The binder covers a surface of a DUF1311 domain-containing protein where several helices meet a loop. The helices present polar side chains interspersed with hydrophobic ones, and the loop carries glutamate, leucine, glycine, tyrosine and proline in succession. All structures and binding effects described here are computational predictions, made without experimental measurement.

The target sequence is: MRAYILTIALALSTSSSFAVSTCDSMPTKNQRMDCWSNLIGDYQREAEEYAFAVQESKKVPANVKHAVEEKHQAISNDANARCRKDELGYPENTCYIQQIQMFKDFTYKQTSKFGVPDKRLN

The starting design, a minibinder of 65 residues, is: SKIRYYEVRHGGRVYILEFNQLKPFIMGMPLERQLEIVEDALKDHPDDPDLLEHREKLKKVIARQ

Folding the sequences together gives this model.
């Protein structure tokens, strides 16, 4: 019989929740809504800036620029397809942020070899 | 049954969005800016029931502040 200690199942906890916990800590509903709106706006702006840096690059091939722009514009469709909706029909905040991060990850993978700065964390 | 597309001007760019794309696009903006975008889209699509309904929802949320 095996001598293995079975501790494997819990090793892959993700670390992506720190910004989420800050907004949910706000004492009033209006403060939580404002915090989430500002955070979503910051993530959207970061995605726009990353897409812009790709488009301004003289080293990124045109087909890669097109792929990044298509992926950037697809964020809303991806959120609609994948995320639960609130009463206004808006995608759940944390799920929407994940779609933006997936765009940033895609953009990094496609463009880092052409010298575009890594903007996944800013 | 025809999908309507809205031209949305924001940040010096123009976006071509249908209603289910419009909602996640504006959700990170101040509520008054969200309402402004919906009202601008209504100028080109004055009978759009999705835009009309969303305008009224936004007005109610703004009035609660």
């Amino acid at each position: 019989m095996r001598a293995y200690i079975l501790t494997i199942a819990l090793a892959l906890s993700t670390s992506s929740s720190f910004a989420v916990s800050t907004c949910d800590s706000m004492p009033t509903k209006n403060q939580r809504m404002d915090c989430w709106s500002n955070l979503i706006g910051d993530y959207q702006r970061e995605a726009e800036e990353y897409a812009f840096a790709v488009q301004e690059s003289k080293k990124v091939p045109a087909n890669v620029k097109h792929a990044v722009e298509e992926k950037h514009q697809a964020i809303s469709n991806d959120a609609n397809a994948r995320c639960r909706k609130d009463e206004l029909g808006y995608p759940e905040n944390t799920c929407y942020i994940q779609q933006i991060q997936m765009f940033k990850d895609f953009t990094y993978k496609q463009t880092s070899k052409f010298g575009v700065p890594d903007k996944r964390l800013n | 049954s025809k999908i309507r597309y809205y031209e949305v001007r924001h940040g010096g760019r123009v976006y071509i969005l249908e209603f289910n794309q419009l909602k996640p696009f504006i959700m990170g903006m101040p509520l008054e800016r969200q309402l402004e975008i919906v009202e601008d889209a209504l100028k080109d699509h004055p009978d759009d029931p999705d835009l009309l309904e969303h305008r009224e929802k936004l007005k109610k949320v703004i009035a609660r502040q």

In the starting model, the binder's first helix lies against target residues including Ser76, Asn77, Pro91 and Tyr96. Its second and third helices hydrogen-bond to target Tyr90, and the third also rests on Leu88. Each candidate is made from the current lead, initially this design, and its substitutions are carried forward only if it becomes the new lead.

The first candidate changes binder proline 24 to alanine, glutamine 34 to methionine and valine 61 to alanine, which pushes predicted binding downward. In the lead, Pro24 sits against target Ser76, Pro91 and Tyr96, Gln34 hydrogen-bonds to target Tyr90, and Val61 grazes target Met33. The variant cannot be placed reliably on the target, so lost packing and a lost hydrogen bond are only possible causes.

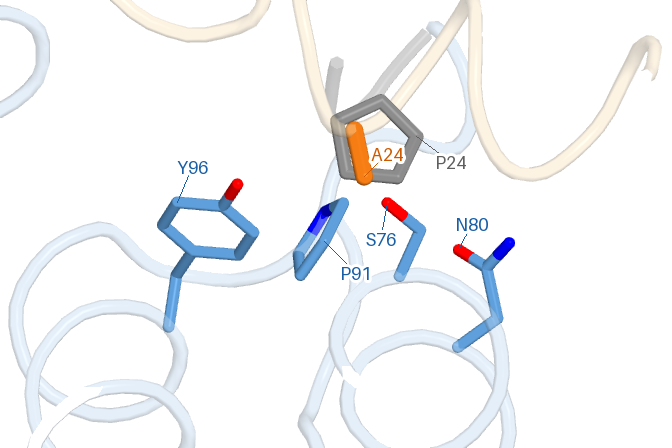
Proline 24 to alanine, with the old side chain gray, the new one orange, and target Ser76, Asn80, Pro91 and Tyr96 blue. Dashes in these pictures mark polar contacts in a single prediction; the discussion ignores those that don't recur across predictions.

A candidate combining asparagine 20 to glutamine, lysine 23 to arginine and methionine 27 to phenylalanine looks, in the model, like a worse binder than the current lead. Lys23 originally lies along target Tyr90, and Met27 fits among target Ile40, Tyr90, Pro91 and Tyr96. A rigid ring may suit that space less well than flexible methionine, but no dependable complex emerges and the substitutions cannot be separated.

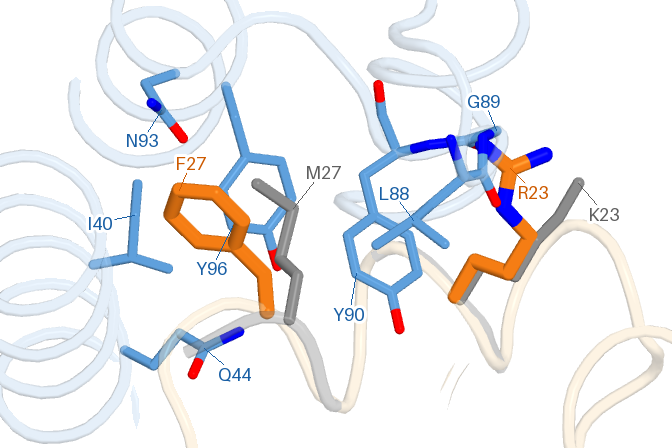
Methionine 27 to phenylalanine and lysine 23 to arginine, overlaid on the earlier pose near target Ile40, Tyr90 and Tyr96.

Changing glutamine 21 to phenylalanine is expected to leave the binder less able to bind the target. The glutamine contacts target Ser76 and hydrogen-bonds to Asn77. The variant's position is uncertain, but a phenyl ring could not supply that bond.

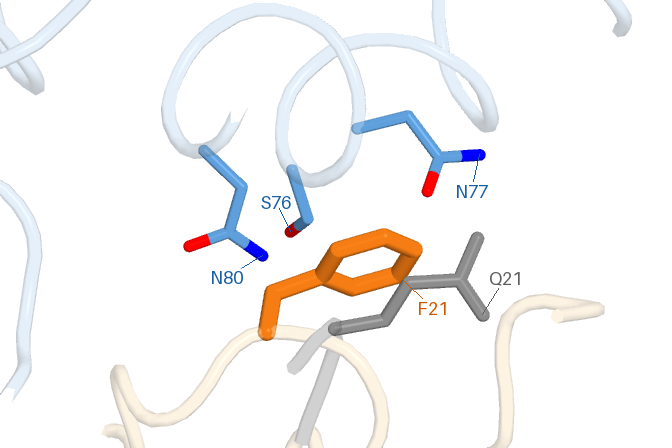
Glutamine 21 to phenylalanine beside target Ser76, Asn77 and Asn80.

With glutamine 21 to glycine, the complex is predicted to hold together less tightly than the lead's. Again no binding mode is well defined. Since both a large ring and the absence of a side chain do worse, the amide probably matters on this polar patch in the starting arrangement.

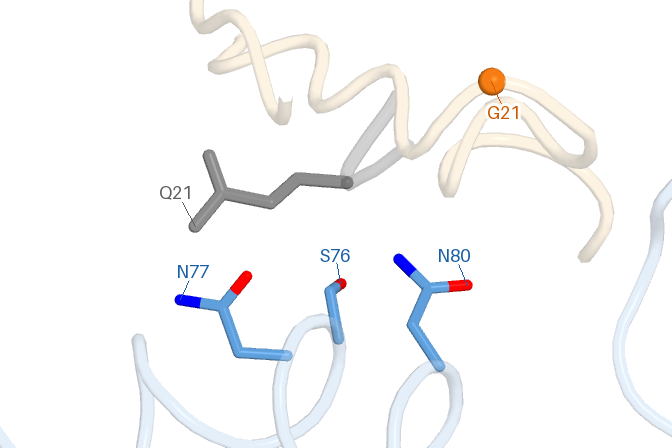
Glutamine 21 to glycine, superposed on the earlier pose with target Ser76, Asn77 and Asn80.

Against this target, the asparagine 20 to arginine candidate is computed to be a worse binder. Asn20 bonds to target Asn80 through its backbone, which arginine could also do. With no trustworthy placement of the variant, the contacts leave the loss unexplained.

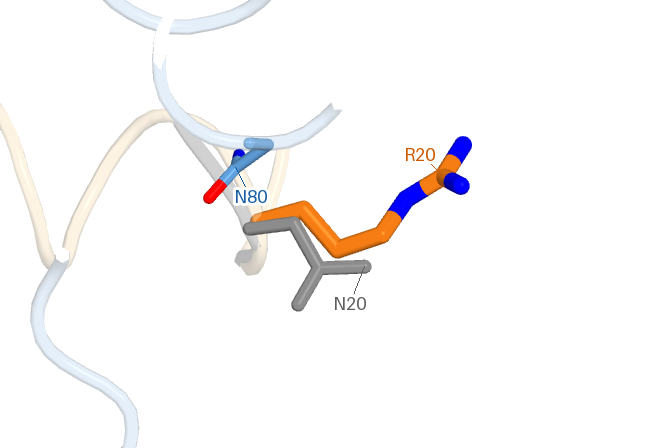
Asparagine 20 to arginine, overlaid on the earlier pose beside target Asn80.

Changing histidine 54 to phenylalanine lowers predicted binding. The histidine rests against target Leu88 and Tyr90 and hydrogen-bonds to the latter. Phenylalanine keeps a ring but lacks the nitrogens, suggesting that the polar interaction matters, although the new contacts cannot be determined.

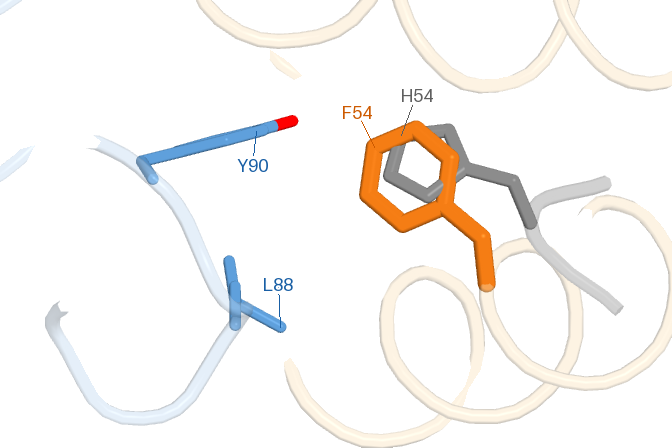
Histidine 54 to phenylalanine with target Leu88 and Tyr90.

The candidate bearing proline 24 to isoleucine, proline 30 to glutamine and histidine 45 to tyrosine looks like a far better binder in the prediction, and becomes the current lead. Ile24 keeps the packing against target Ser76, Pro91 and Tyr96, though not the backbone bond to Tyr96. Gln30 meets target Asp34 and hydrogen-bonds to Asn38, where proline made no steady contact, while Tyr45 stays off the interface. Hydrogen bonds from binder Tyr15 and Phe25 to the target disappear. A branched hydrophobic side chain against the target's rings and a new polar contact could each outweigh those losses, but neither is tested alone.

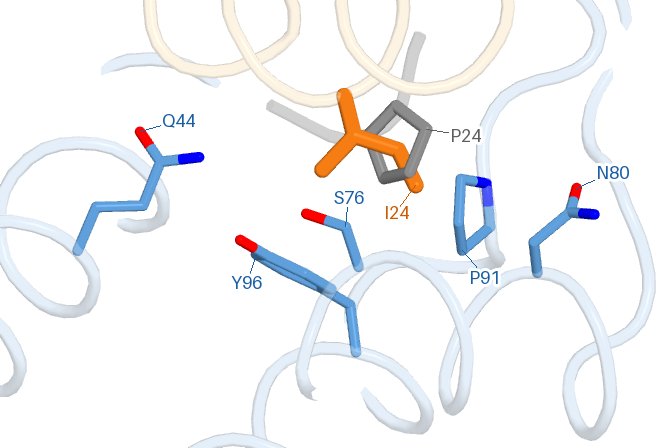
Proline 24 to isoleucine among target Gln44, Ser76, Asn80, Pro91 and Tyr96.

Changing arginine 64 to tyrosine is expected to leave the binder about as able to bind as before, and the lead stands. Arg64 forms a salt bridge with target Glu87 and a hydrogen bond with Asn30, but also lies against the target's positively charged Lys29. Tyrosine makes no lasting contact, so lost attraction and relieved repulsion may roughly cancel.

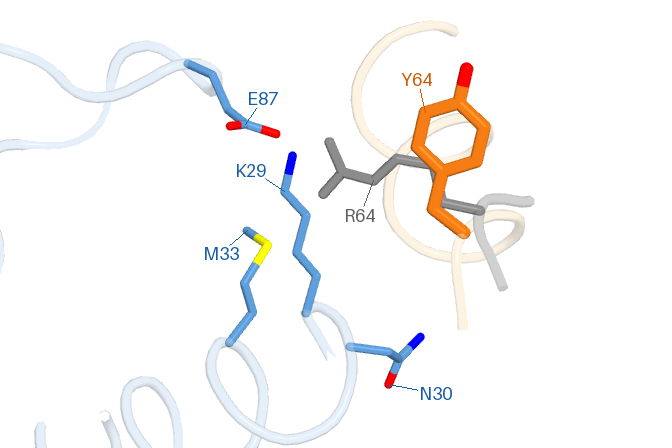
Arginine 64 to tyrosine near target Lys29, Asn30, Met33 and Glu87.

With lysine 23 to phenylalanine, leucine 31 to phenylalanine and leucine 58 to glutamine, the modelled complex is far less tight. Phe23 still reaches target Tyr90, but Phe31 loses the backbone bond to target Asp34 and meets Leu88 instead. Gln58 only brushes target Leu88, against which the leucine packed, and binder His54 also loses its hold there. Disturbed packing around this hydrophobic residue is a plausible contributor.

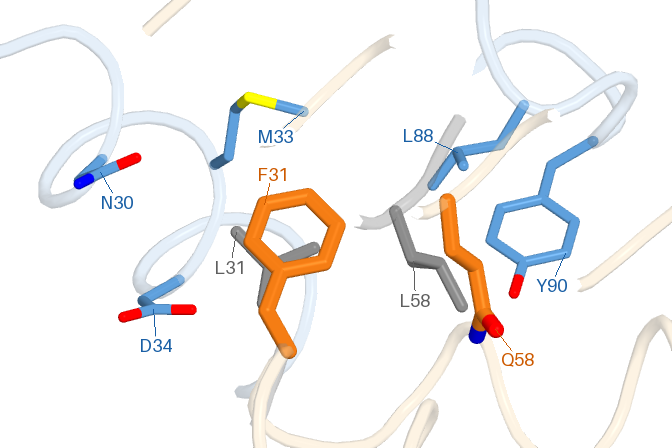
Leucine 31 to phenylalanine and leucine 58 to glutamine with target Met33, Asp34, Leu88 and Tyr90.

The combination of leucine 31 to valine, lysine 57 to arginine and arginine 64 to histidine is computed to be a far worse binder of the target. Val31 retains target Met33 but loses Asp34, Arg57 stays on target Leu88, and His64 has no steady partner. Because losing Arg64 was tolerated in this lead, suspicion falls on the shorter residue at position 31, without proof.

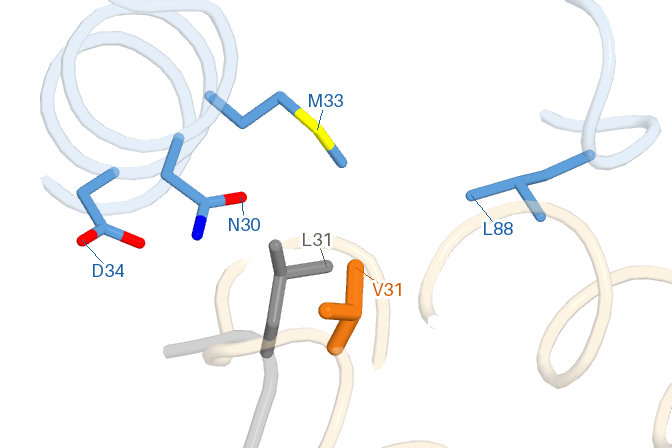
Leucine 31 to valine beside target Asn30, Met33, Asp34 and Leu88.

Changing glycine 28 to asparagine pushes predicted binding upward, and this candidate becomes the current lead. The glycine merely skims the surface, whereas asparagine settles against target Trp36 and Ser37 and hydrogen-bonds to Asn93. The binder shifts: Asn20 gains contacts with target Asn77 and Asn80, while Ile24 loses its backbone bond to target Gln44 and Met27 leaves target Ser37 and Ile40. The small amide appears to give the binder's loop an anchor worth this exchange.

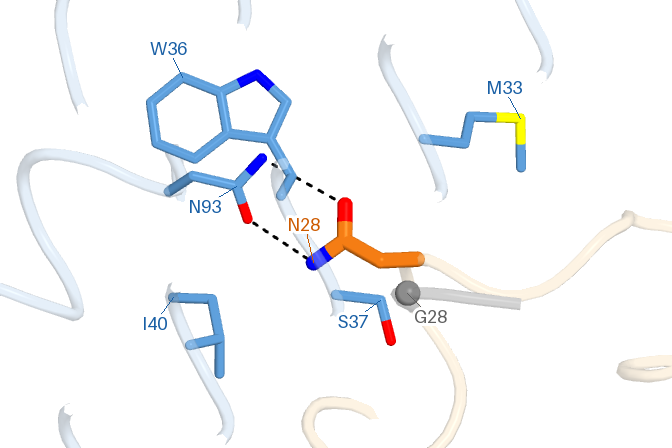
Glycine 28 to asparagine, with the old binder laid onto the new pose near target Trp36, Ser37 and Asn93.

Made in this lead, arginine 64 to tyrosine looks like a worse binder in the model. Tyrosine again makes no steady contact, but the arginine it replaces now pairs with target Glu87 without lying close to Lys29. Removing it presumably costs a salt bridge and relieves no repulsion, illustrating how the value of a substitution can depend on the pose.

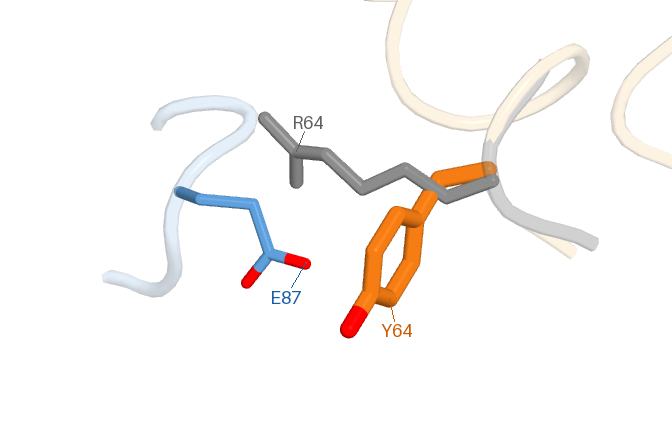
Arginine 64 to tyrosine with target Glu87.

Together, histidine 54 to tyrosine, leucine 58 to serine and arginine 64 to isoleucine are predicted to leave the binder far less able to bind. The original residues hold target Glu87, Leu88 and Tyr90, and the variant finds no convincing position. Serine offers little nonpolar surface and isoleucine no charge, so the grip on the loop may suffer in several ways.

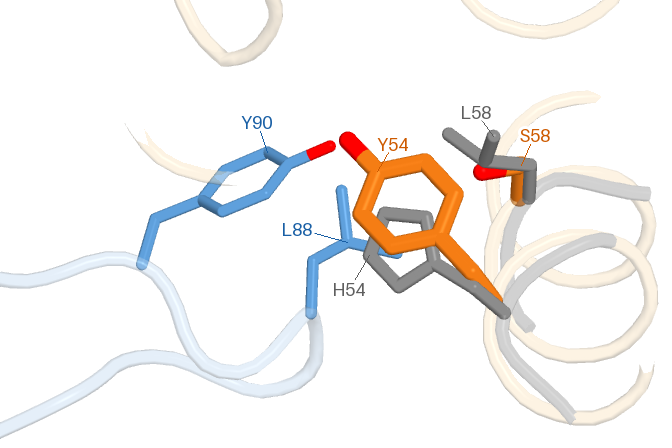
Histidine 54 to tyrosine and leucine 58 to serine, superposed on the earlier pose by target Leu88 and Tyr90.

The complex of the valine 61 to threonine candidate is computed to be far less tight than the lead's. Valine presses against target Leu88, whereas threonine only grazes Glu87 and Leu88. The side chains are similar in size, so the likely cause is a hydroxyl replacing a methyl group at a hydrophobic contact.

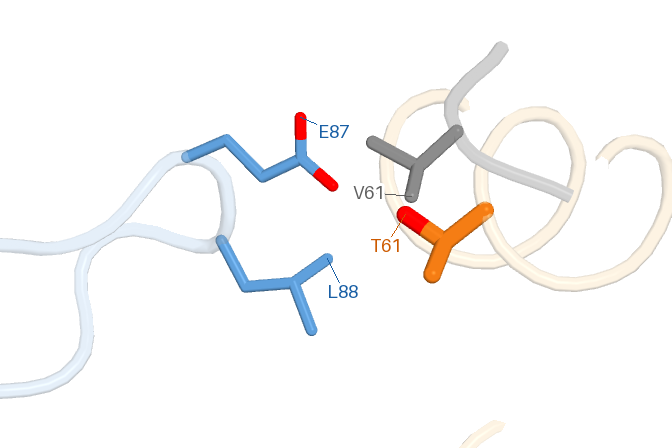
Valine 61 to threonine beside target Glu87 and Leu88.

For this target, a candidate with isoleucine 26 to leucine, leucine 31 to asparagine and leucine 58 to aspartate is predicted to be a far worse binder. In the lead, Ile26 and Leu31 touch the target only lightly, while Leu58 lies against target Leu88. The variant's geometry is unresolved, but burying a carboxylate against leucine would probably be costly.

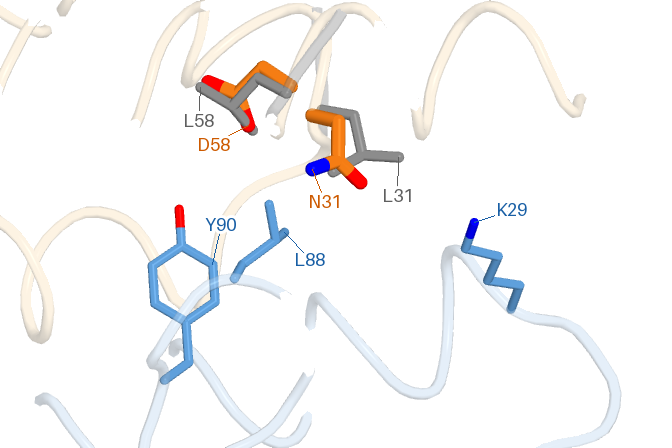
Leucine 58 to aspartate and leucine 31 to asparagine, overlaid on the earlier pose with target Lys29, Leu88 and Tyr90.

Changing lysine 23 to tryptophan, asparagine 28 to histidine and histidine 54 to arginine drives predicted binding sharply downward. The replaced residues hydrogen-bond to the target's Gly89 backbone, Asn93 and Tyr90, respectively. Larger side chains may fail to reproduce those geometries, though no reliable structure shows which is responsible.

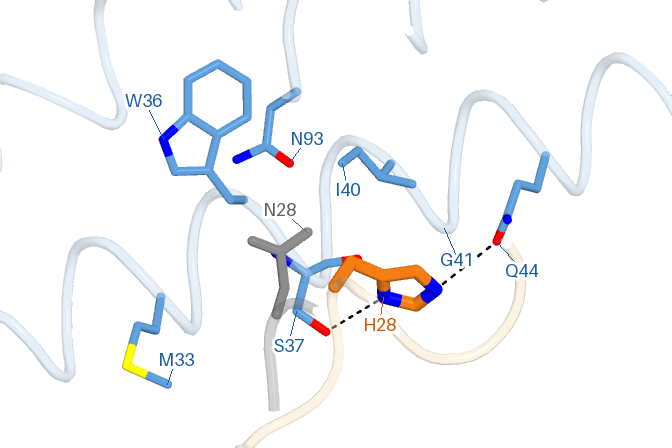
Asparagine 28 to histidine among target Trp36, Ser37, Ile40 and Asn93.

The leucine 58 to phenylalanine candidate looks like a far worse binder in the calculation. The ring still contacts target Leu88, and binder Glu18, Met27 and Lys57 even gain interactions, so the contacts do not explain the result. The position may require leucine's shape as well as its hydrophobicity.

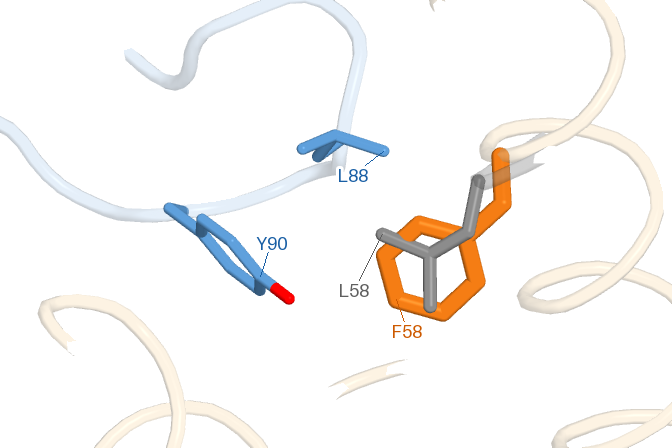
Leucine 58 to phenylalanine with target Leu88 and Tyr90.

Histidine 10 to aspartate, glutamate 18 to aspartate and isoleucine 26 to leucine are expected to leave the binder better able to bind, and all pass into the current lead. Position 10 remains off the interface, Asp18 skims target Asn77, and Leu26, like isoleucine, only brushes target Tyr90. Elsewhere, binder Lys23 gains a hydrogen bond to target Asn80, and Ile24 loses its packing against target Ser76. The benefit seems indirect and cannot be assigned to any one substitution.

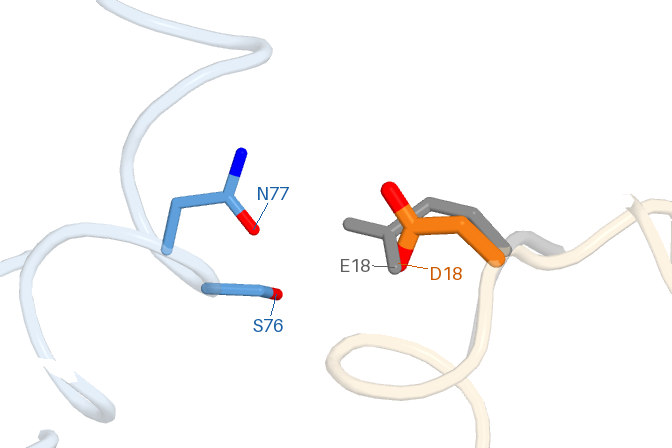
Glutamate 18 to aspartate near target Ser76 and Asn77.

With leucine 26 to tyrosine, methionine 27 to leucine and methionine 29 to leucine, the predicted complex is much less tight. Tyr26 now rests on target Tyr90, and position 29 remains marginal. Leu27 gains target Ser37 and Ile40 but gives up Pro91, while binder Lys23 loses its bond to the target's Gly89 backbone. These losses on the loop may count for more than the gains.

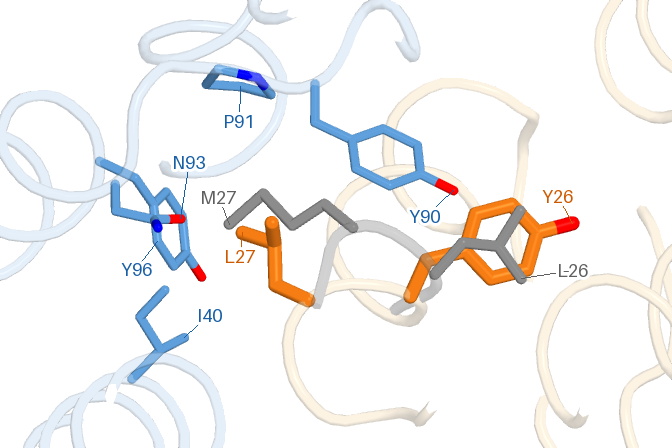
Methionine 27 to leucine and leucine 26 to tyrosine with target Ile40, Tyr90, Pro91 and Tyr96.

The best design overall therefore carries Asp10, Asp18, Ile24, Leu26, Asn28, Gln30 and Tyr45. It is predicted to bind far better than the starting design, and its interface is modelled with confidence.

Its sequence is: SKIRYYEVRDGGRVYILDFNQLKIFLMNMQLERQLEIVEDALKDYPDDPDLLEHREKLKKVIARQ

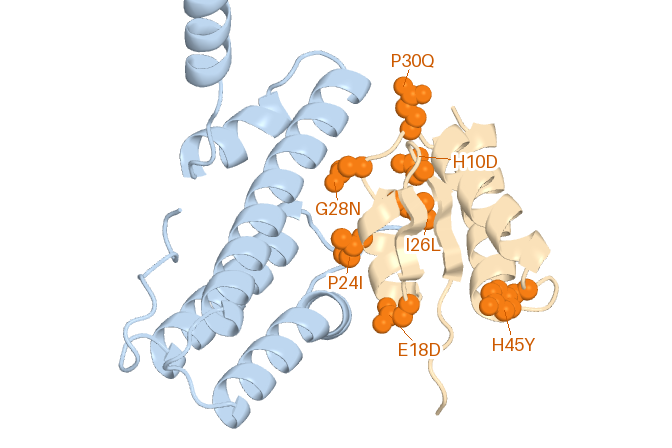
The whole final complex, with the target pale blue, the binder pale orange and side chains that differ from the start shown as orange spheres.

The predictions favor a binder that grips the target loop from Glu87 to Pro91. Target Leu88 is best served by aliphatic side chains, binder Leu58 and Val61, with Arg64 nearby to pair with target Glu87 while staying clear of Lys29. Target Tyr90 takes partners that both pack and hydrogen-bond, binder Gln34 and His54, and target Pro91 and Tyr96 are covered by the binder's nonpolar Ile24 and Met27. Polar anchors surround this core: binder Asn28 bonds to target Asn93, Asn20 to target Asn77, and Lys23 to target Asn80 and the Gly89 backbone.

The clearest predicted liabilities, each isolated by a single substitution, are threonine at binder position 61, phenylalanine at 54 or 58, tyrosine at 64 once the pose has shifted and, in the starting design, arginine at 20 or replacement of Gln21 by phenylalanine or glycine. Polar residues at 58, aromatic residues at 23 and replacements for Met27 are also disfavored, although that evidence comes only from combined substitutions.